The target is a lipocalin-like domain-containing protein from Flavobacterium.

Target sequence: MKHKFLALGLAGLFMTSCSSDDDNSNNVNMSLLTTKKWYYVSDRVNGETIPYEDHETCGKDYVEFTTTGTVSHVDVWNCNGNTPETETIPGTYNVTGKNIVINMAGFTLGANVKRLTSETLVLESQYDYDEDGTPETVTQTYTSQP

Starting minibinder sequence: MTYQEIAEEIIRVGSNYIRTGEGTAEELREDLKEIAKKNRPSGLSEIALKKLSQELVEAFKAQ

Predicted complex (target, then binder):
Amino acid sequence: MKHKFLALGLAGLFMTSCSSDDDNSNNVNMSLLTTKKWYYVSDRVNGETIPYEDHETCGKDYVEFTTTGTVSHVDVWNCNGNTPETETIPGTYNVTGKNIVINMAGFTLGANVKRLTSETLVLESQYDYDEDGTPETVTQTYTSQP
Amino acid sequence: MTYQEIAEEIIRVGSNYIRTGEGTAEELREDLKEIAKKNRPSGLSEIALKKLSQELVEAFKAQ
């Protein structure tokens, strides 16, 4: 192996791999998605940002994705003093390009991954948010920071 | 209330509308909305419950 060229090859590989024309913008970074708890932050719908306010004082709600295609919604629905009472709702998910399909408790949610960084996940989906019979586009923001 | 408990109540109410055929789709939608609103579901479970409710309304309308 050309070890002196490893540094140059890494620079060349870096230029090839890090070219913005060559980027991975059409694919979800699975190592970011699957290595974090994604805590709910806010929804955006009809131009309005609505903070997620249903976290309990004893613990926060989050979603978590695994490398084996499972997803978990963890809901802290009550505090008994400082002791969280939780429910974990299991599901499965599949990613194609920038689209994610989540199957959970017999229901399917299709979403587009609009942003994924080490700290932020943004999903966009369509559902009847205000329950008036007509679906809206809803953008949900999550953070990996508890 | 847990997601499971909320979902069971939504299914019970929606199934009763479907079984009897009585009422309107708008009445069903409002009843299911109140169950969710009263019980304050979280995050993905909130979305799942809203999609469940929509499916029940559509099933009621389809009879």

All structures and binding outcomes here are computational predictions, and none comes from an assay.

The first design makes the substitutions Y3R, K33M, R40G and L52N in the binder, and comes out behind in the prediction. Neither it nor the starting sequence settles into a reliable position on the target, so contacts cannot explain the difference. The starting sequence remains the working design.

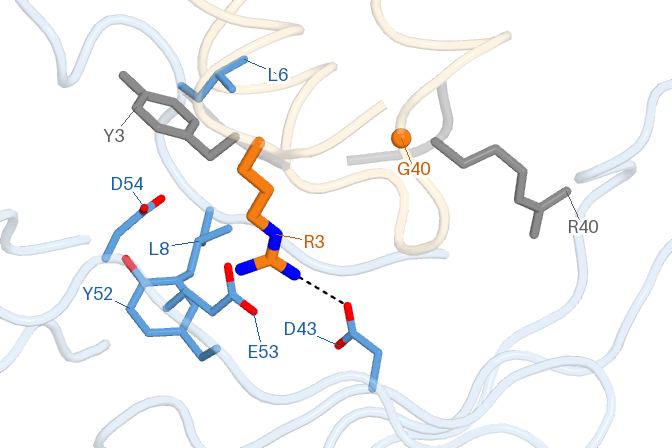
Y3R and R40G near target D43, Y52, E53 and D54, with the old binder laid onto the new pose, old side chains in gray, new ones in orange and target residues in blue. Each close-up shows one of several predicted models, with close polar atoms joined by dashes; the text follows the consensus of the predictions, so the two can differ.

Combining Q4Y, L44V, I47V and A48L gives a far better predicted binder, now with a defined pose. On the binder's third helix, V44 rests against target Y40 and H73, V47 against Y127, and L48 against M104, A105, F107 and L109. The backbone of binder Y4, in the first helix, hydrogen-bonds to target E87. Leucine can cover a nonpolar patch that alanine could hardly reach, though no substitution earns the credit alone. All four enter the working design.

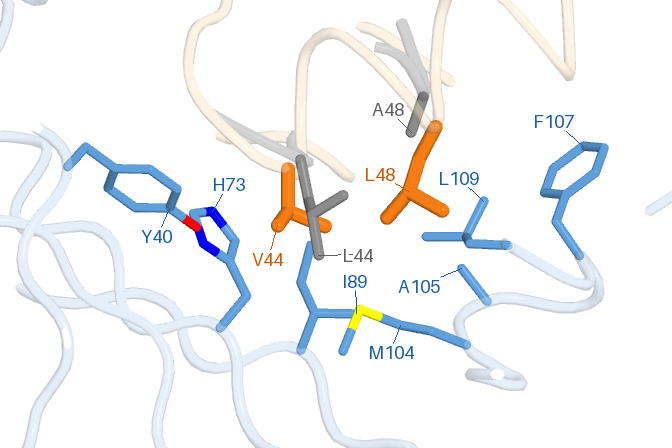
L44V and A48L with target Y40, H73, M104, A105, F107 and L109.

Next come K33R and V44L, which are predicted to boost binding greatly. The restored leucine gives up valine's contacts with target Y40 and reaches V63, I102 and M104 while keeping H73, suggesting a better fit to a largely hydrophobic pocket. In the second helix, R33 still touches target E131, as lysine did, and adds hydrogen bonds to the backbone of D130 and E131. Both are carried forward.

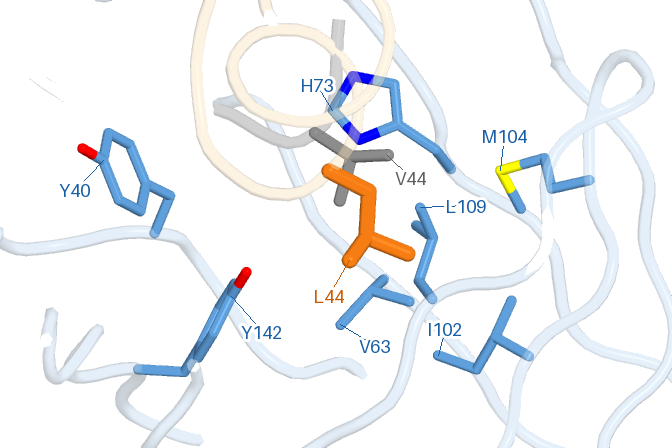
V44L among target Y40, V63, H73, I102 and M104.

Y3V with S42Y is strongly disfavored by the calculation, and no dependable pose survives. Binder Y3 had lain against target I89 and A105, while the loop residue S42 sat among target Y40, Y52 and D61, hydrogen-bonding to D61. Valine may be too short for the first site, or tyrosine too bulky for the second.

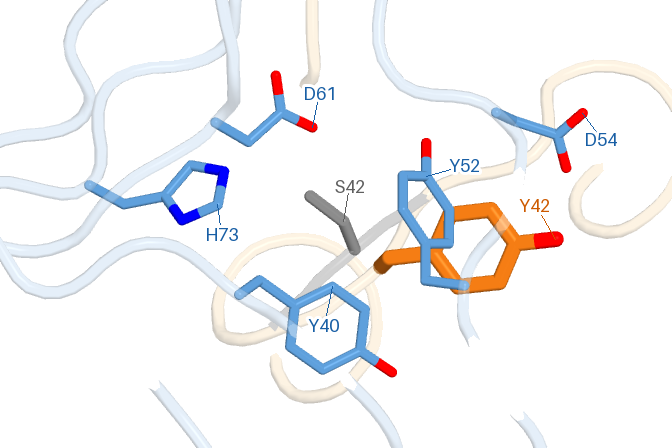
S42Y laid onto the earlier design's pose, beside target Y40, Y52 and D61.

On its own, L44Q is expected to hurt considerably. Glutamine touches target H73 and L109 and makes a backbone hydrogen bond to Y40, but loses leucine's contacts with V63, I102 and M104. A polar amide is probably a poor match for these nonpolar side chains, and this single substitution marks binder position 44 as an anchor.

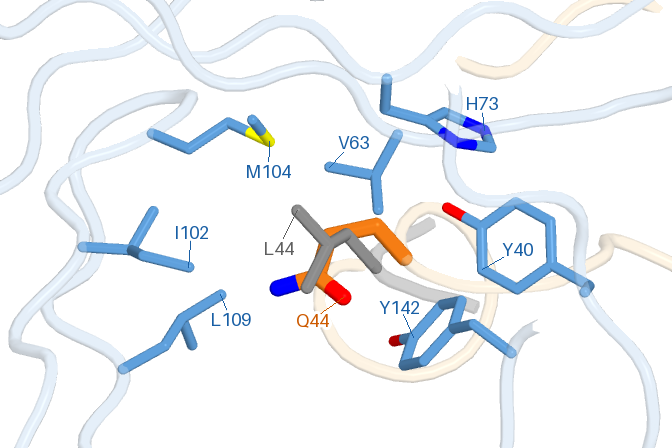
L44Q with target Y40, V63, H73, I102, M104 and L109.

The design carrying R29L and L48Y comes out far behind in the prediction. Tyrosine keeps target M104, F107 and L109 but loses I89 and A105, so its rigid ring may fit this patch less well. Binder position 29, in the second helix, shifts from target D132 to E131 and sheds its positive charge beside this acidic loop. Either could be responsible.

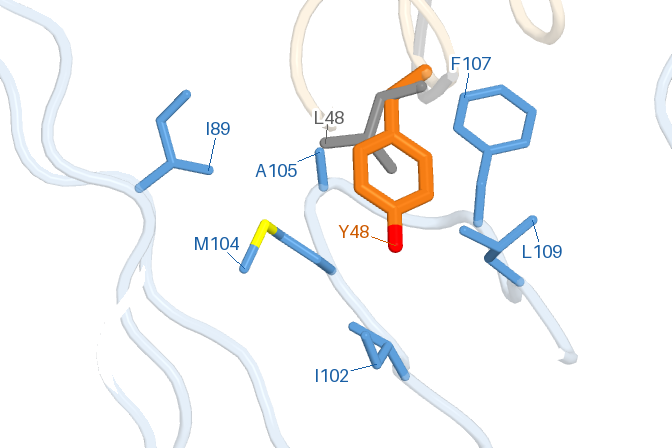
L48Y with target I89, M104, A105, F107 and L109.

Together, R33H, G43F, S45M and V47F make a poorer predicted binder. F43 spreads over target D43, L109, Y127, V138 and Q140, and F47 adds T108. However, glycine's backbone hydrogen bond to target Q140 disappears, as do serine's bond to H73 and arginine's bonds to the D130 and E131 backbone, although H33 still bonds to E131. The extra packing apparently does not repay what is lost.

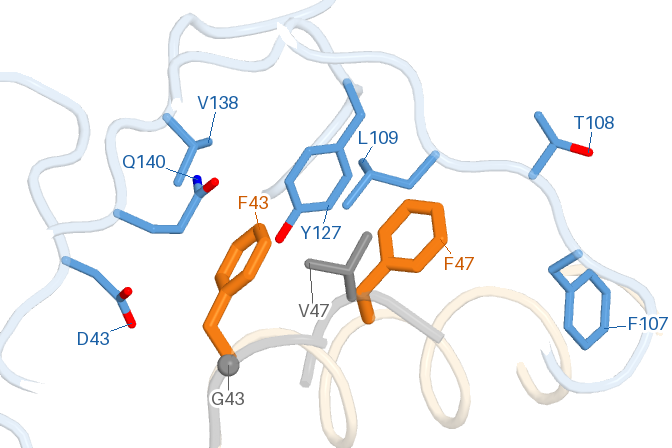
G43F and V47F near target D43, T108, L109, Y127, V138 and Q140.

Pairing R40L with L44V is predicted to diminish binding sharply, leaving the binder's placement uncertain. In the working design, the loop residue R40 lies against target D54 and forms a salt bridge with E56. Leucine cannot supply that charge, and valine shortens the anchor at 44. An earlier design held a pose with V44, so weakening both sites at once may be the problem.

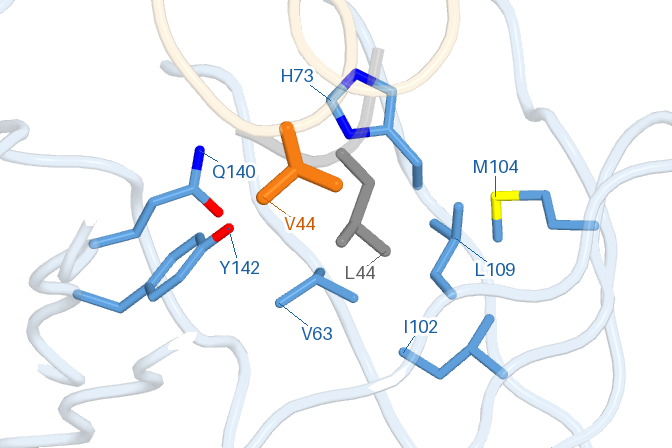
L44V laid onto the earlier design's pose, with target V63, H73, I102 and M104.

The calculation disfavors the set R33N, R40N, K51Y and S53D. N33 loses arginine's hydrogen bonds to the target backbone, and N40 exchanges the E56 salt bridge for a hydrogen bond to target D54. Y51 adds a contact with target Y127, but D53 puts a negative charge next to E131. Removing positive charges and adding a negative one plausibly suits these acidic loops badly.

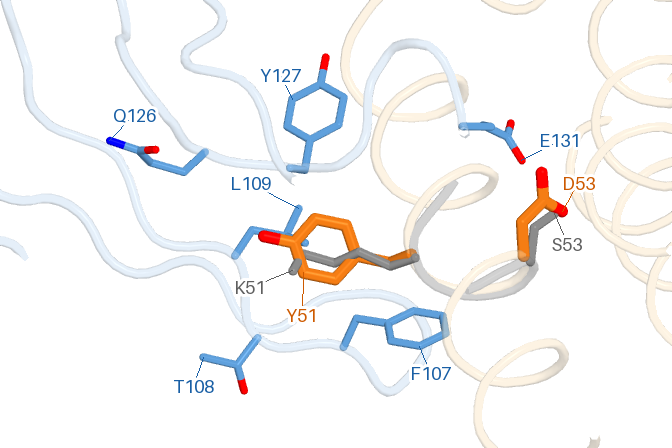
K51Y and S53D with target F107, L109, Y127 and E131.

With R40K and K51Q, predicted binding is essentially unchanged. Lysine reproduces arginine's contacts with target Y52, D54 and E56, which suggests that either long, positive side chain serves. Q51 keeps target F107 and lets go of L109 at no evident cost. The working design stays as it is.

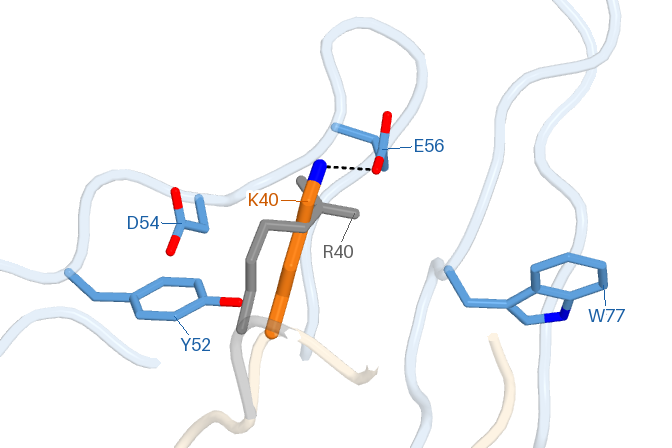
R40K beside target Y52, D54 and E56.

R40L alone comes out behind in the prediction. Leucine only grazes target Y52 and D54, and both the backbone hydrogen bond to Y52 and the salt bridge with E56 are gone. This supports a role for positive charge here. The setback is smaller than with L44V added, which again points to the value of binder L44.

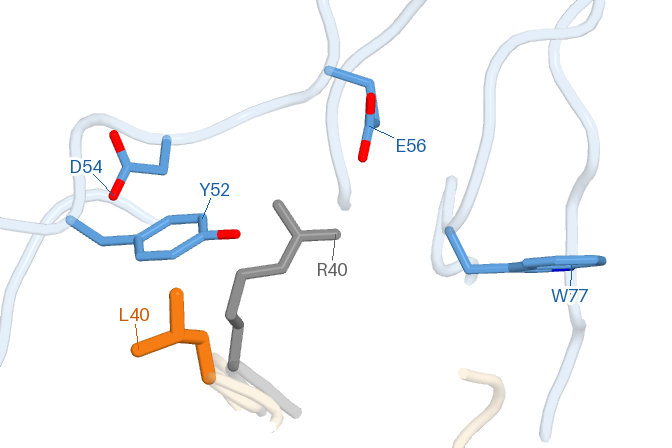
R40L beside target Y52, D54 and E56.

Substituting S42A and L44G yields a much poorer predicted binder. Alanine cannot make serine's hydrogen bond to target D61 and touches D75 instead. Glycine makes a backbone hydrogen bond to target Y40 but has no side chain to fill the pocket, and it also tends to destabilize helices. Nearby, binder R40 loses its hold on target Y52 and D54.

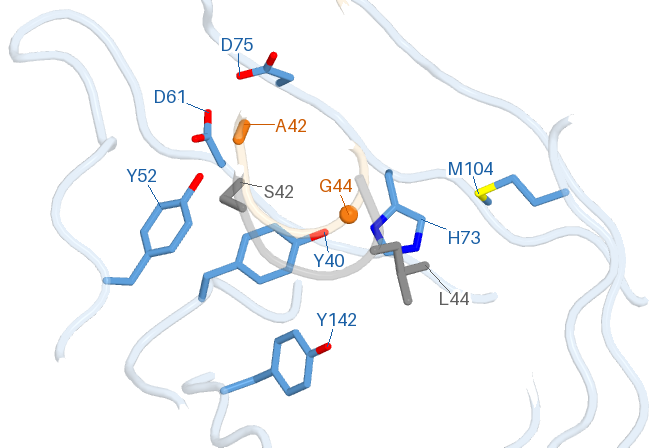
S42A and L44G with target Y40, D61, H73, D75 and M104.

R33T together with R40A is expected to hurt a great deal. Threonine scarcely reaches target E131, and alanine scarcely reaches D54. Two long, positive side chains that engaged separate acidic loops have become short and neutral, a likely reason for the loss.

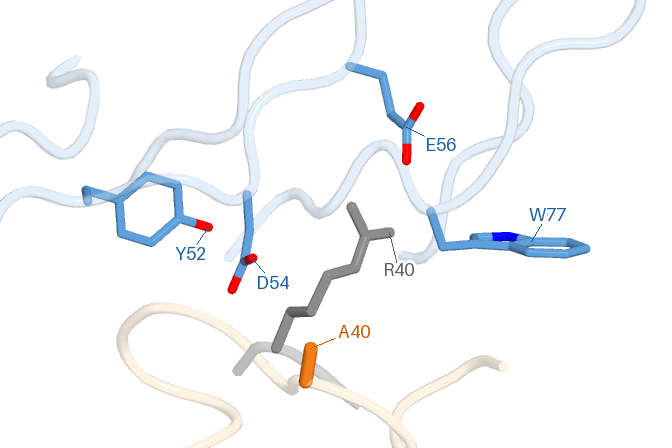
R40A near target Y52, D54 and E56.

The single substitution E46K, in the third helix, is favored by the calculation. Glutamate hydrogen-bonded to target Y127 but sat close to the like-charged D43. Lysine forms a salt bridge with that aspartate and hydrogen-bonds to target Y40. Turning repulsion into attraction probably accounts for the gain, and K46 joins the working design.

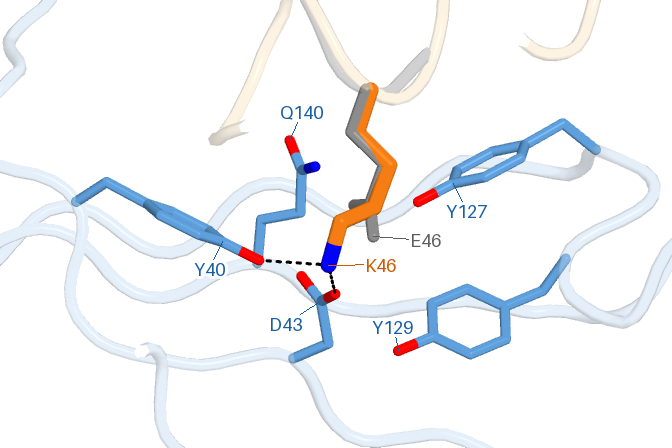
E46K with target Y40, D43 and Y127.

A design with T2R and S45A comes out about level in the prediction. Near the binder's N-terminus, arginine keeps threonine's contact with target W77 but loses E87. Alanine rests on target H73 just as serine does, so the hydroxyl at binder position 45 seems dispensable. Neither substitution is kept.

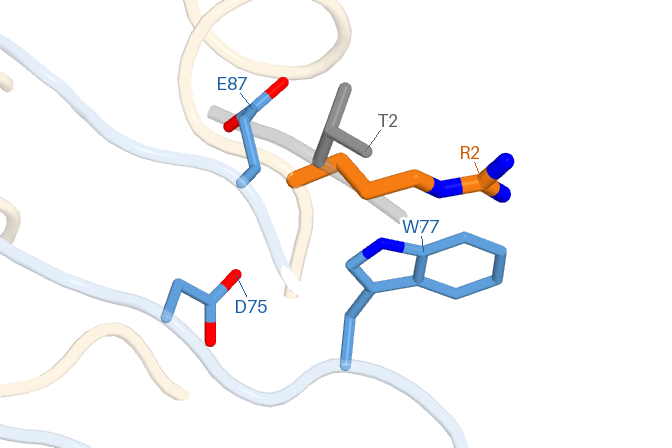
T2R near target D75, W77 and E87.

When T2R is paired with E55V, the calculation shows no real preference. R2 again touches target W77, while valine, on the third helix, mostly withdraws from F107, which glutamate had contacted. Both positions look tolerant, and the working design is unchanged.

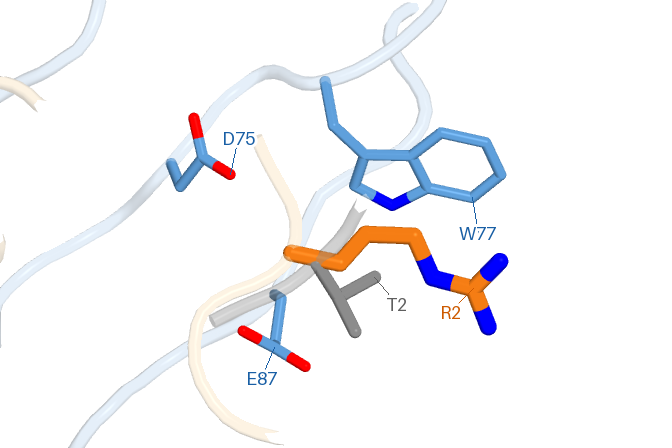
T2R with target W77 and E87.

Y4R, G43W, L44F and E55Y together are predicted to diminish binding severely. R4 retains the backbone bond to target E87, W43 contacts Q140, and Y55 finds no stable partner. F44 keeps all of leucine's neighbors and adds target Y40 and L109. Yet binder R40 loses target Y52 and D54, and binder S42 loses its hydrogen bond to D61. The large rings may displace the binder's loop, though their effects cannot be separated.

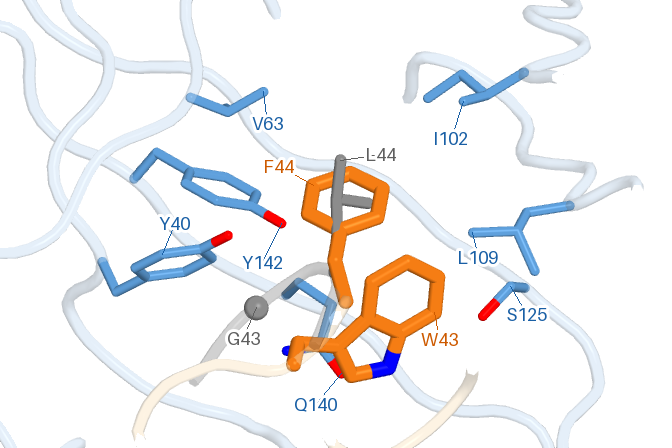
L44F and G43W among target Y40, V63, I102, L109 and Q140.

The best design overall is the one that adds E46K. It differs from the start by Q4Y, K33R, E46K, I47V and A48L, and is a far better predicted binder with a confidently modelled interface.

Final sequence: MTYYEIAEEIIRVGSNYIRTGEGTAEELREDLREIAKKNRPSGLSKVLLKKLSQELVEAFKAQ

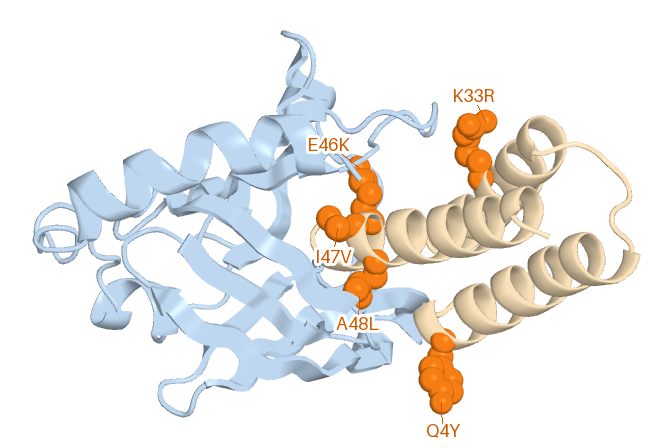
The final complex, with the target in pale blue, the binder in pale orange and the side chains that differ from the start as orange spheres.

The predictions favor a binder whose third helix presents a hydrophobic center. Leucine at 44 fills the pocket of target V63, H73, I102 and M104. Leucine at 48 covers target I89, M104, A105, F107 and L109, and valine at 47 meets L109 and Y127. At the edge, binder Y3 rests on target I89 and A105.

Around that center, the calculation prefers positive side chains facing the target's acidic residues: arginine at 33 for E131, arginine or lysine at 40 for D54 and E56, and lysine at 46 for D43. Binder K50 also pairs with target E131. The loop does best with small residues, S42 bonding to target D61 and G43 to Q140, while binder positions 2, 45, 51 and 55 appear more forgiving.

The predictions argue against a polar or shorter residue at 44, a neutral one at 40, and negative charge beside target D43 or E131. Aromatic rings at binder positions 42, 43, 44, 47 and 48 also appear only in disfavored designs, although always alongside other substitutions.